User: The target is a cupin from Chloroflexota, with this sequence: MENETIEIKKFTGEGYQPLVTFGEWRVAALRHSEEAQRNGISRLDRHMATDEVFILTQGKAVLFLGGNAAEIGEIQPVVMKLNDIYNVKQGTWHASLVSQDAHIIIVENDNTSKENTESAALTDIQKHTIQTITQAFWADK

The starting design is a 75-residue minibinder: EEEDSAEEIFDRLAREADGLSPKERIEAYRSEARALRQLAEQVEDDDELAEFLSEMSDYFKEQAQKLEREMKEEE

In silico complex, binder last:
């Protein structure tokens, strides 16, 4: 139900979708996508004009961080706990690994776009590291 | 359902790294050992998973050392 006093948003699809925008901020949802499960993580992104807050409300997730230098550095995994707040700082290389049933809320500046987001391919070593962590974390469960 | 051993998982992952030189493999295994240790420390409330990740971390660390020794023996 939505009216002039309250806006209610639900998201049941795949991947990332902005849901609520006001002023300088927006709230989005992130869900599992088939591409992330099947093809694995091959690139990291970084947003040059916003922090990006992640909140896991259901399921399991790992954030992969690659530092904040011009090139992606050593991969650092961060296991998300339910309802904790994870603020990925501006300029930090990152990607997320999410379970099929994961629900994530994202808060970030609404001006985030391709123009202020950098994307880079992982090296073969970095990809192997992420693949190893992914397989170890999901080991046949 | 039986769980894969660290060696079985390592062997599977090694096939995916066929394009790496021996030096790159040593670097990868050491990076993976460090990352797996960090992950194990973050899931200490899941004893089974934490123990598995710690075992995998040790296994990759050992394999890096073994490969490094083998390369020095060929000099």
């Amino acid at each position: 139900m939505e009216n002039e006093t309250i806006e209610i948003k639900k998201f049941t699809g795949e991947g990332y979708q902005p849901l609520v925008t006001f002023g300088e901020w927006r709230v989005a949802a992130l869900r599992h996508s088939e591409e992330a499960q099947r093809n694995g993580i091959s690139r990291l992104d970084r947003h040059m004009a916003t922090d990006e807050v992640f909140i896991l409300t259901q399921g399991k997730a790992v954030l992969f961080l690659g530092g904040n230098a011009a090139e992606i550095g050593e991969i650092q995994p961060v296991v998300m706990k339910l309802n904790d707040i994870y603020n990925v700082k501006q300029g930090t290389w990152h990607a997320s690994l999410v379970s099929q049933d994961a629900h994530i809320i994202i808060v970030e500046n609404d001006n985030t776009s391709k123009e202020n987001t950098e994307s880079a391919a992982l090296t073969d070593i970095q990809k192997h590291t992420i693949q190893t962590i992914t397989q170890a974390f999901w080991a046949d469960k | 359902e039986e769980e894969d051993s660290a060696e079985e998982i390592f062997d599977r992952l090694a096939r995916e790294a066929d394009g790496l030189s021996p030096k790159e493999r040593i670097e990868a295994y050491r990076s993976e050992a460090r990352a797996l240790r960090q992950l194990a420390e973050q899931v200490e409330d899941d004893d089974e998973l934490a123990e598995f990740l710690s075992e995998m971390s040790d296994y990759f660390k050992e394999q890096a050392q073994k490969l490094e020794r083998e390369m020095k023996e060929e000099e």

Where do they meet?

Reply: The binder's three helices cover a target helix running from about Asp124 to Ala139. Its second helix also reaches a neighbouring strand, Gln76 to Val79, and the loop residue Glu74. All structures and outcomes here come from computer prediction, not measurement. Each round tests a substitution against the reference, meaning the best design so far.

User: Give me a call on E32M: keep, cut, or indifferent?

Reply: Keep; predicted binding improves, and this becomes the reference. Glu32, in the binder's second helix, hydrogen-bonds to the target's His128 and Thr129 backbone and rests against Thr132. Methionine gives up those bonds but still packs on His128 and Thr132. Binder Leu36 gains contact with Thr132, while Glu24 leaves target Ile125. A flexible, nonpolar side chain probably suits this spot better than a partly buried charge.

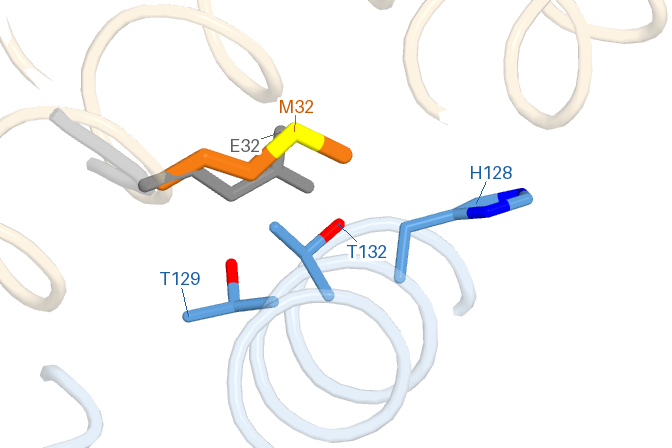
E32M beside target His128, Thr129 and Thr132, with the old side chain gray, the new one orange and target residues blue. Only one of the repeated predictions is pictured each time, with dashes for its possible hydrogen bonds; a bond that most other predictions lack is treated as absent in the text.

User: Will the target be bound less tightly after L13I?

Reply: No, about equally tightly in the prediction, so Leu13 stays. Both isomers pack from the first helix against the target's Thr132 and Gln135, suggesting that branching matters little here. Binder Met32 trades contact with His128 for Thr129.

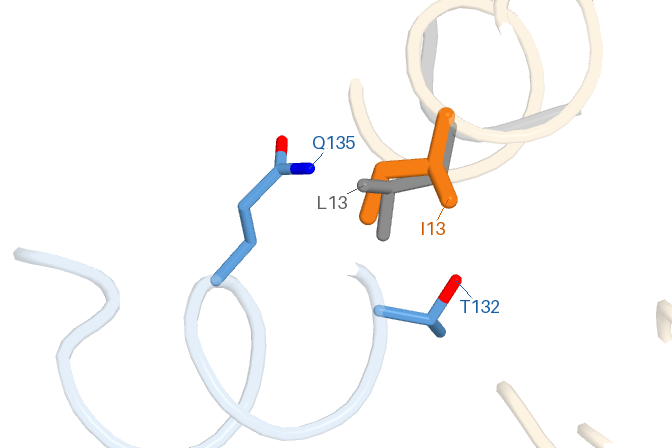
L13I with target Thr132 and Gln135.

User: True or false: F60V would outperform the reference in binding the target.

Reply: False, it is predicted to underperform badly. Phe60, in the third helix, only grazes the target's Thr132, and valine makes no lasting contact. The first helix's contacts also rearrange, so the large ring may matter by holding the binder's helices in place.

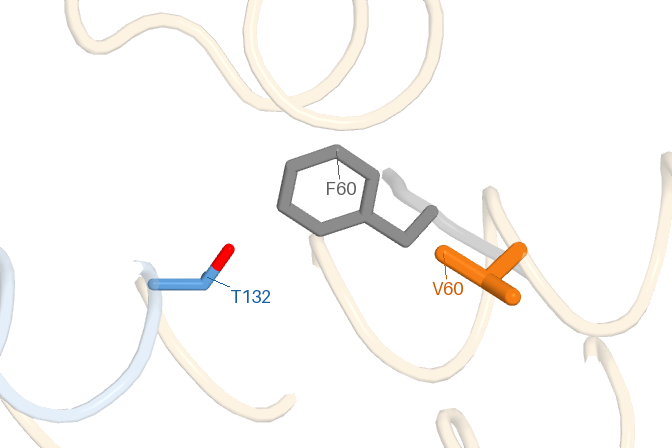
F60V near target Thr132.

User: Explain what Q42L does to binding.

Reply: It severely impairs predicted binding. Gln42, late in the second helix, hydrogen-bonds to the target backbone at Pro77 and Val79 and packs against Val78 and Val79. Leucine has no amide to pair with that strand, a likely cause. The variant's placement is too uncertain to describe its contacts.

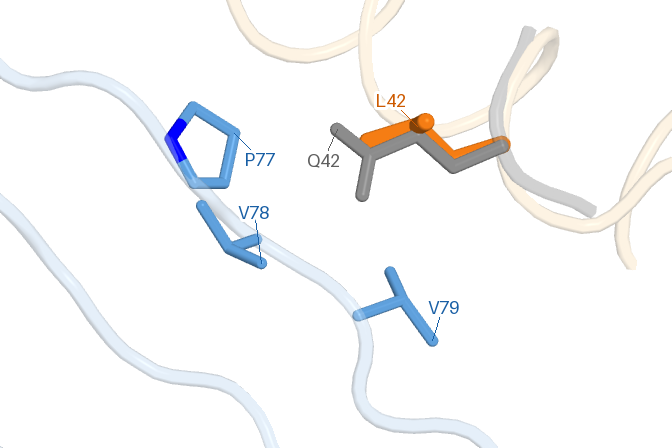
Q42L alongside target Pro77, Val78 and Val79.

User: Would you expect V43A to destabilise the complex?

Reply: Yes, the complex is likely destabilised. Val43, in the loop after the second helix, leans on the target's Val79. Alanine keeps no consistent contact, presumably because it is too short to cover that nonpolar side chain.

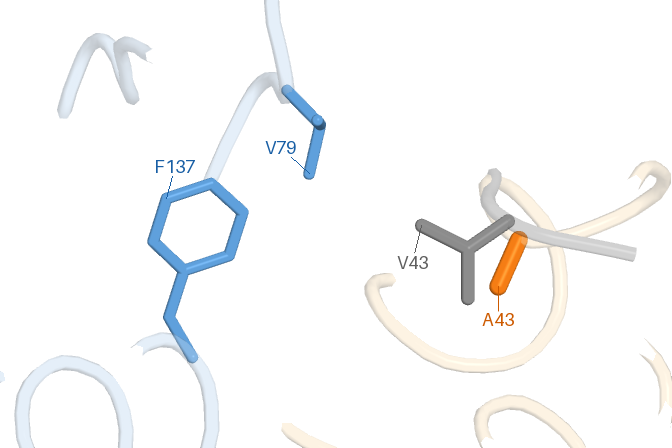
V43A with target Val79 and Phe137.

User: What is your call on Q38N: keep, cut, or indifferent?

Reply: Cut; predicted binding worsens sharply. Gln38 in the second helix lies against the target's Pro77, whereas asparagine, one carbon shorter, just brushes Gln76 and Pro77. Binder Ala35 loses Pro77 too. Poorer coverage of the proline ring may be the cost, despite a new backbone hydrogen bond between binder Glu16 and target His128.

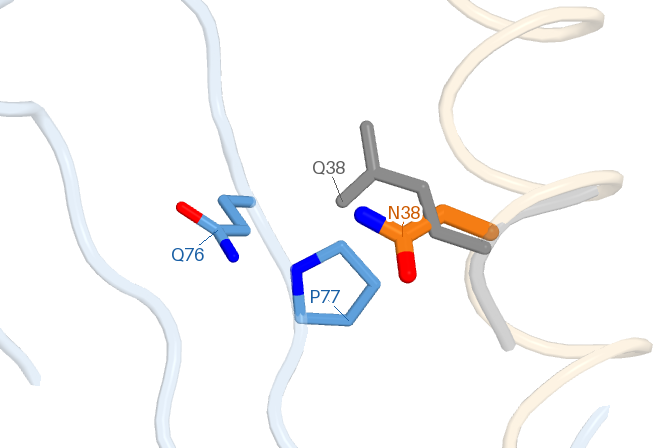
Q38N beside target Gln76 and Pro77.

User: Does M56L leave the target less tightly bound?

Reply: No, the computed binding is about the same, and Met56 stays. This third-helix methionine packs on the target's Ala136, which leucine only skims. Binder Leu36 loses Thr132, and Glu16 gains the backbone bond to His128. Close contact from position 56 seems dispensable.

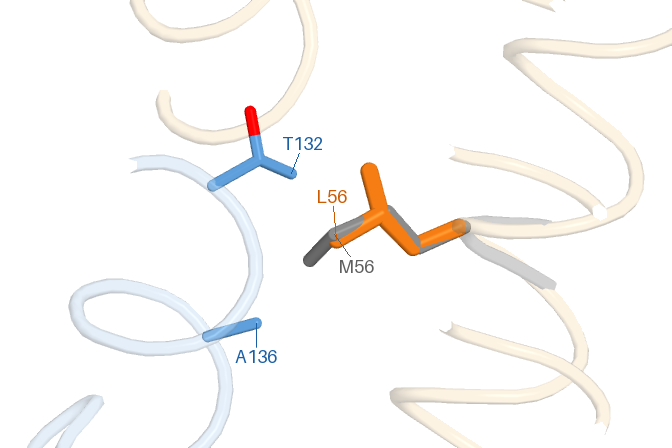
M56L near target Thr132 and Ala136.

User: True or false: Q38D would beat the reference.

Reply: False, it is predicted to fall far behind. Like asparagine, aspartate replaces glutamine's packing on the target's Pro77 with faint contact to Gln76 and Pro77, and the Glu16 bond appears again. Since the neutral version also fares badly, a short polar side chain is a likelier problem than charge alone.

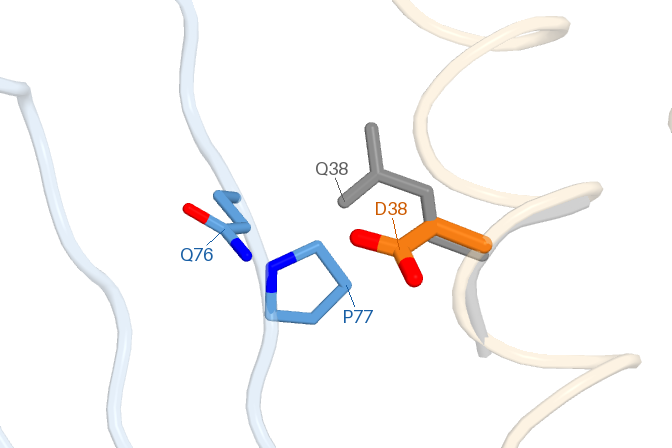
Q38D beside target Gln76 and Pro77.

User: What does Q42Y do to binding?

Reply: It greatly weakens modelled binding, and again no reliable placement emerges. Tyrosine has a hydroxyl, but its bulky ring probably cannot reproduce the way glutamine's amide both donates and accepts hydrogen bonds along the target backbone at Pro77 and Val79.

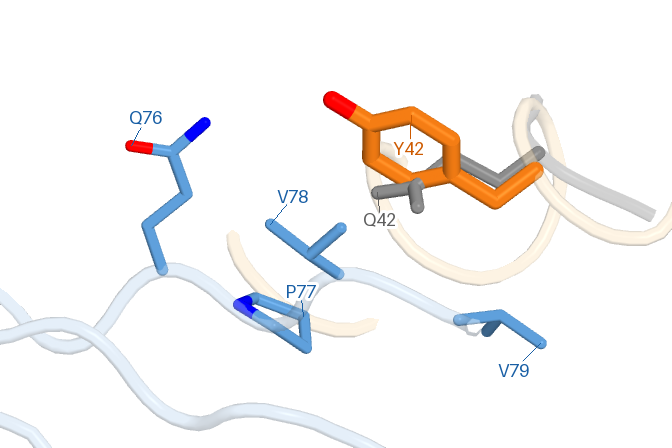
Q42Y with target Gln76, Pro77, Val78 and Val79.

User: Would you expect E16I to make the complex less stable?

Reply: Yes, probably much less stable. Glu16 in the first helix hardly reaches the target's His128 and Gln131. Isoleucine packs on both and adds a backbone hydrogen bond to His128. However, binder Ser31 loses its hydrogen bond to target Thr129, and Leu36 loses Thr132. The local gain may come at the expense of the second helix's fit.

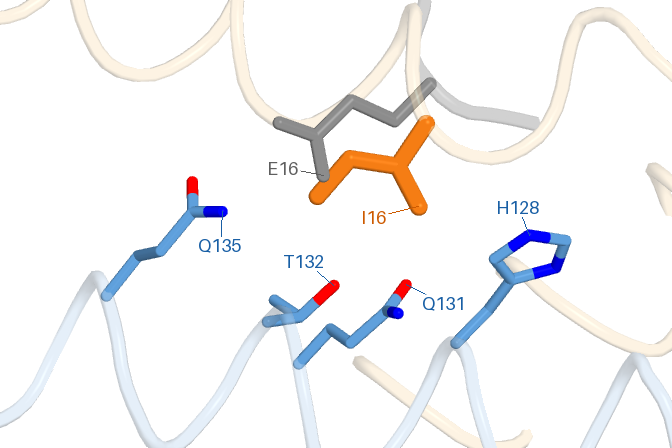
E16I among target His128, Gln131, Thr132 and Gln135.

User: Keep, cut, or indifferent on L36M?

Reply: Cut; predicted binding drops steeply. Leu36 in the second helix packs on the target's Thr132, and methionine reaches Ile133 as well. Meanwhile binder Leu13 and Leu20 switch partners, and Glu27 loses target Ile125. The longer side chain may shift how the binder sits on the target helix.

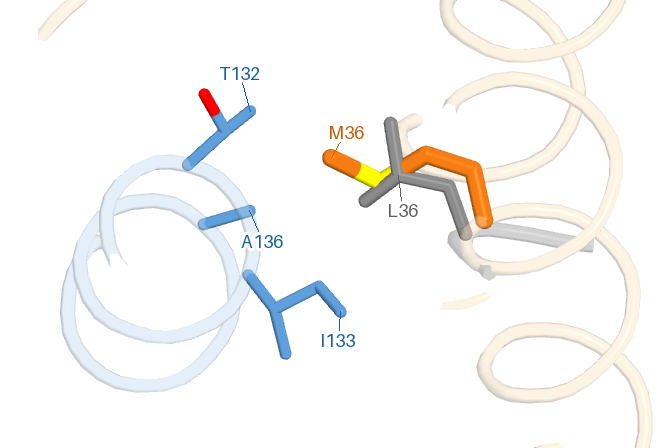
L36M with target Thr132, Ile133 and Ala136.

User: Will the target be held less tightly after L49Y?

Reply: No, more tightly according to the prediction, so Tyr49 joins Met32 in the reference. Leu49, early in the third helix, makes only glancing contact with the target's Ala136 and Phe137. Tyrosine hydrogen-bonds to the Ala136 backbone and packs against Asp140. Its length and hydroxyl plausibly suit the end of a helix, where backbone carbonyls often lack partners.

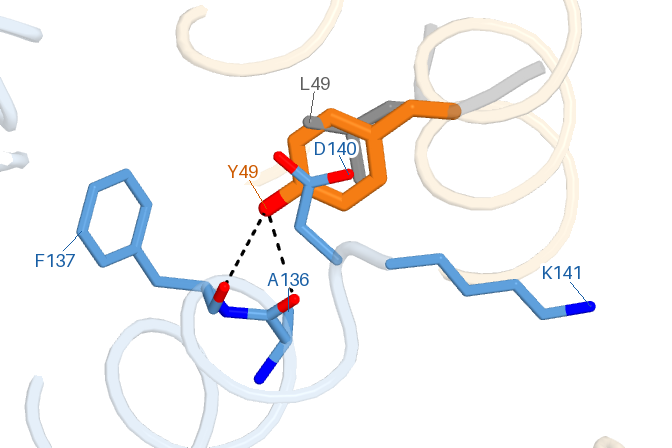
L49Y near target Ala136, Phe137, Asp140 and Lys141.

User: True or false: L20F would outperform this reference.

Reply: False, it is expected to do much worse. Leu20, in the loop after the first helix, rests on the target's Asp124 and His128. Phenylalanine keeps both and adds Ile125, but binder Leu36 loses Thr132 and Phe52 loses Ala139. Extra bulk at one end may tilt the binder away farther along the site.

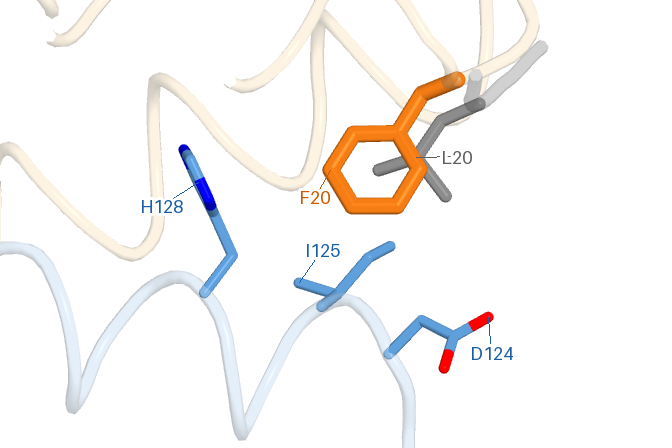
L20F with target Asp124, Ile125 and His128.

User: Explain the effect of F60N on binding.

Reply: It heavily impairs predicted binding. In this reference Phe60 packs on the target's Thr132, a contact asparagine cannot sustain. Binder Leu20 also loses Asp124 and His128, and Leu13 moves from Gln135 to His128. Together with the valine result, this suggests that the ring's bulk supports the surrounding interface.

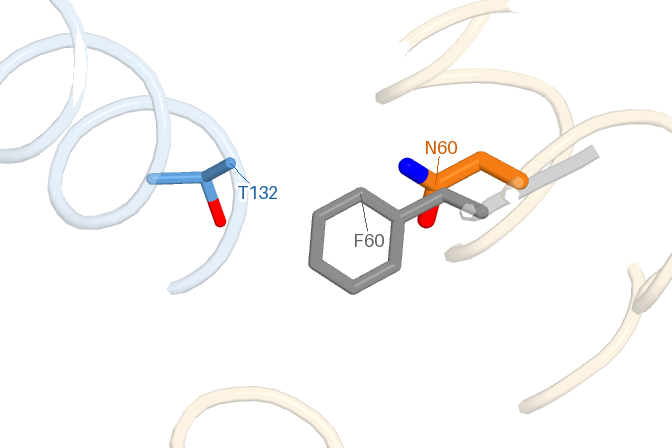
F60N near target Thr132.

User: Is Q65D likely to destabilise the complex?

Reply: No, stability likely stays about the same, and Gln65 remains. At this third-helix position neither residue has a persistent target contact, which probably explains why the added charge is tolerated.

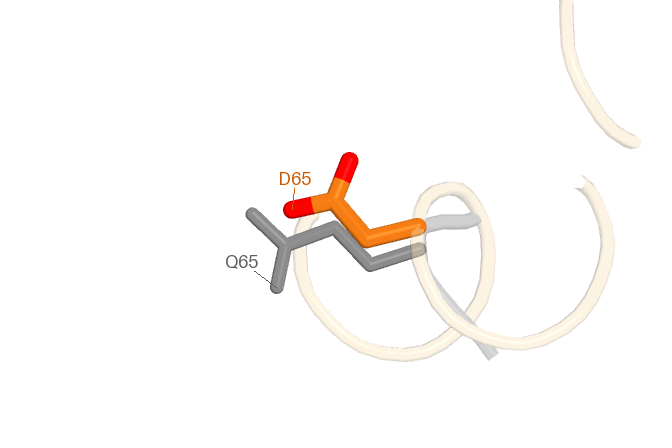
Q65D, with no target residue close enough to be drawn.

User: Give me a call on R34L.

Reply: Cut; predicted binding worsens. Arg34 in the second helix packs against the target's Glu74 and forms a salt bridge with it. Leucine retains the packing but has no charge to offer. Binder Ser31 picks up a hydrogen bond to Glu74, apparently too little to compensate.

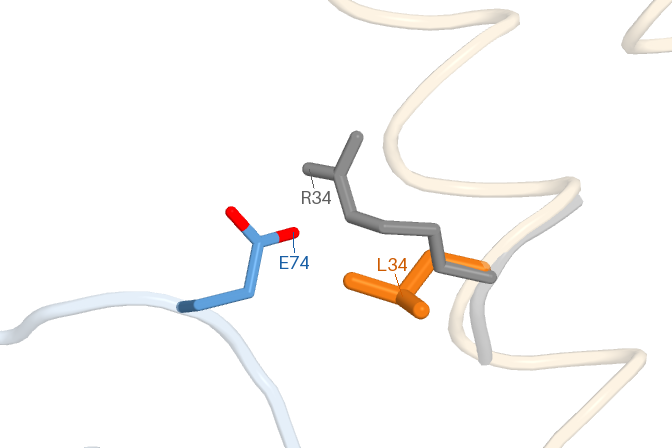
R34L beside target Glu74.

User: Will L13A loosen the hold on the target?

Reply: No, the predicted hold is about equal, so Leu13 stays. Alanine keeps only light contact with the target's Thr132 and Gln135. Elsewhere, binder Glu44 meets target Lys81, and Phe52 replaces Met56 against Ala136. With isoleucine also tolerated, position 13 seems to demand no particular shape.

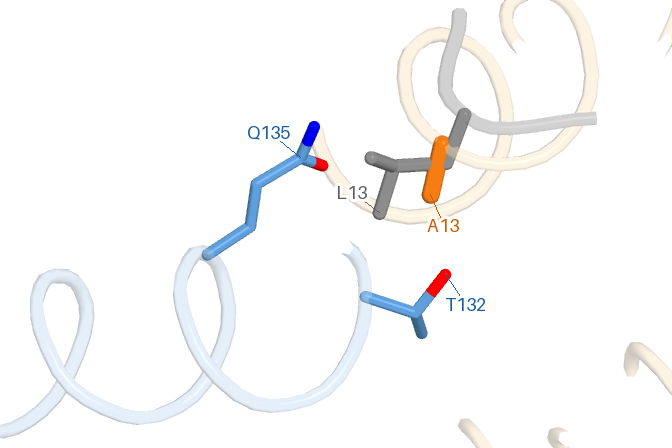
L13A with target Thr132 and Gln135.

User: True or false: Q38I would bind better than the reference.

Reply: False, the two are predicted roughly to tie, and Gln38 is retained. Isoleucine preserves the packing on the target's Pro77 and adds Gln76. Set against asparagine and aspartate, this suggests that the position needs enough carbon surface to cover the proline, with the amide optional.

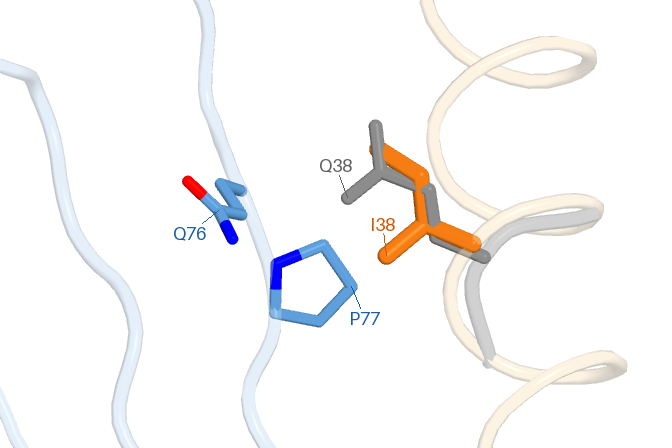
Q38I beside target Gln76 and Pro77.

User: What does L36F do to binding?

Reply: It markedly weakens computed binding. In this reference Leu36 packs on the target's Thr132 and Ile133, and phenylalanine extends to Ala136. Yet binder Leu20 loses Asp124, Gln38 loses Pro77 and Phe52 loses Ala139. As with methionine, a longer reach at the centre seems to disturb the edges.

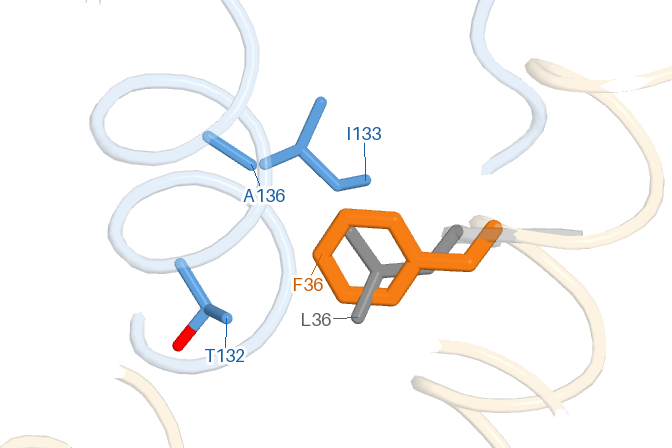
L36F with target Thr132, Ile133 and Ala136.

User: Which design comes out best overall?

Reply: The E32M/L49Y design, which is predicted to bind far better than the start and has a confidently modelled interface: EEEDSAEEIFDRLAREADGLSPKERIEAYRSMARALRQLAEQVEDDDEYAEFLSEMSDYFKEQAQKLEREMKEEE

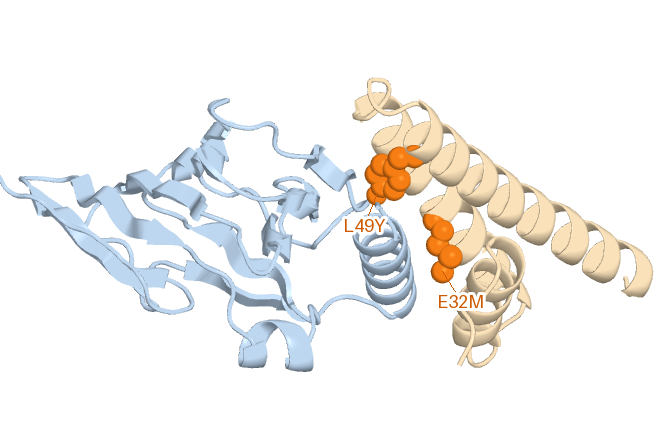
The whole final complex, with the target pale blue, the binder pale orange and the side chains that differ from the start as orange spheres.

User: So what does this target want from a binder?

Reply: Along the target helix, the predictions favor nonpolar side chains of the right size: binder Met32 against His128 and Thr132, Leu36 against Thr132 and Ile133, Leu20 near Asp124, and the large Phe60 ring near Thr132. Along the strand, they favor Val43 beside target Val79 and either glutamine or isoleucine at 38 to cover Pro77.

They also favor well-placed polar groups: binder Gln42 pairing with the strand backbone, Tyr49 reaching the Ala136 backbone, and Arg34 meeting Glu74. Binder positions 13, 56 and 65 tolerate the substitutions tried.

The predictions argue against replacing Gln42, removing Arg34's charge, shrinking 43 or 60, or putting short polar residues at 38. Avoid, too, isoleucine at 16 and longer or bulkier residues at 20 and 36, which add local contacts while the binder loses others elsewhere.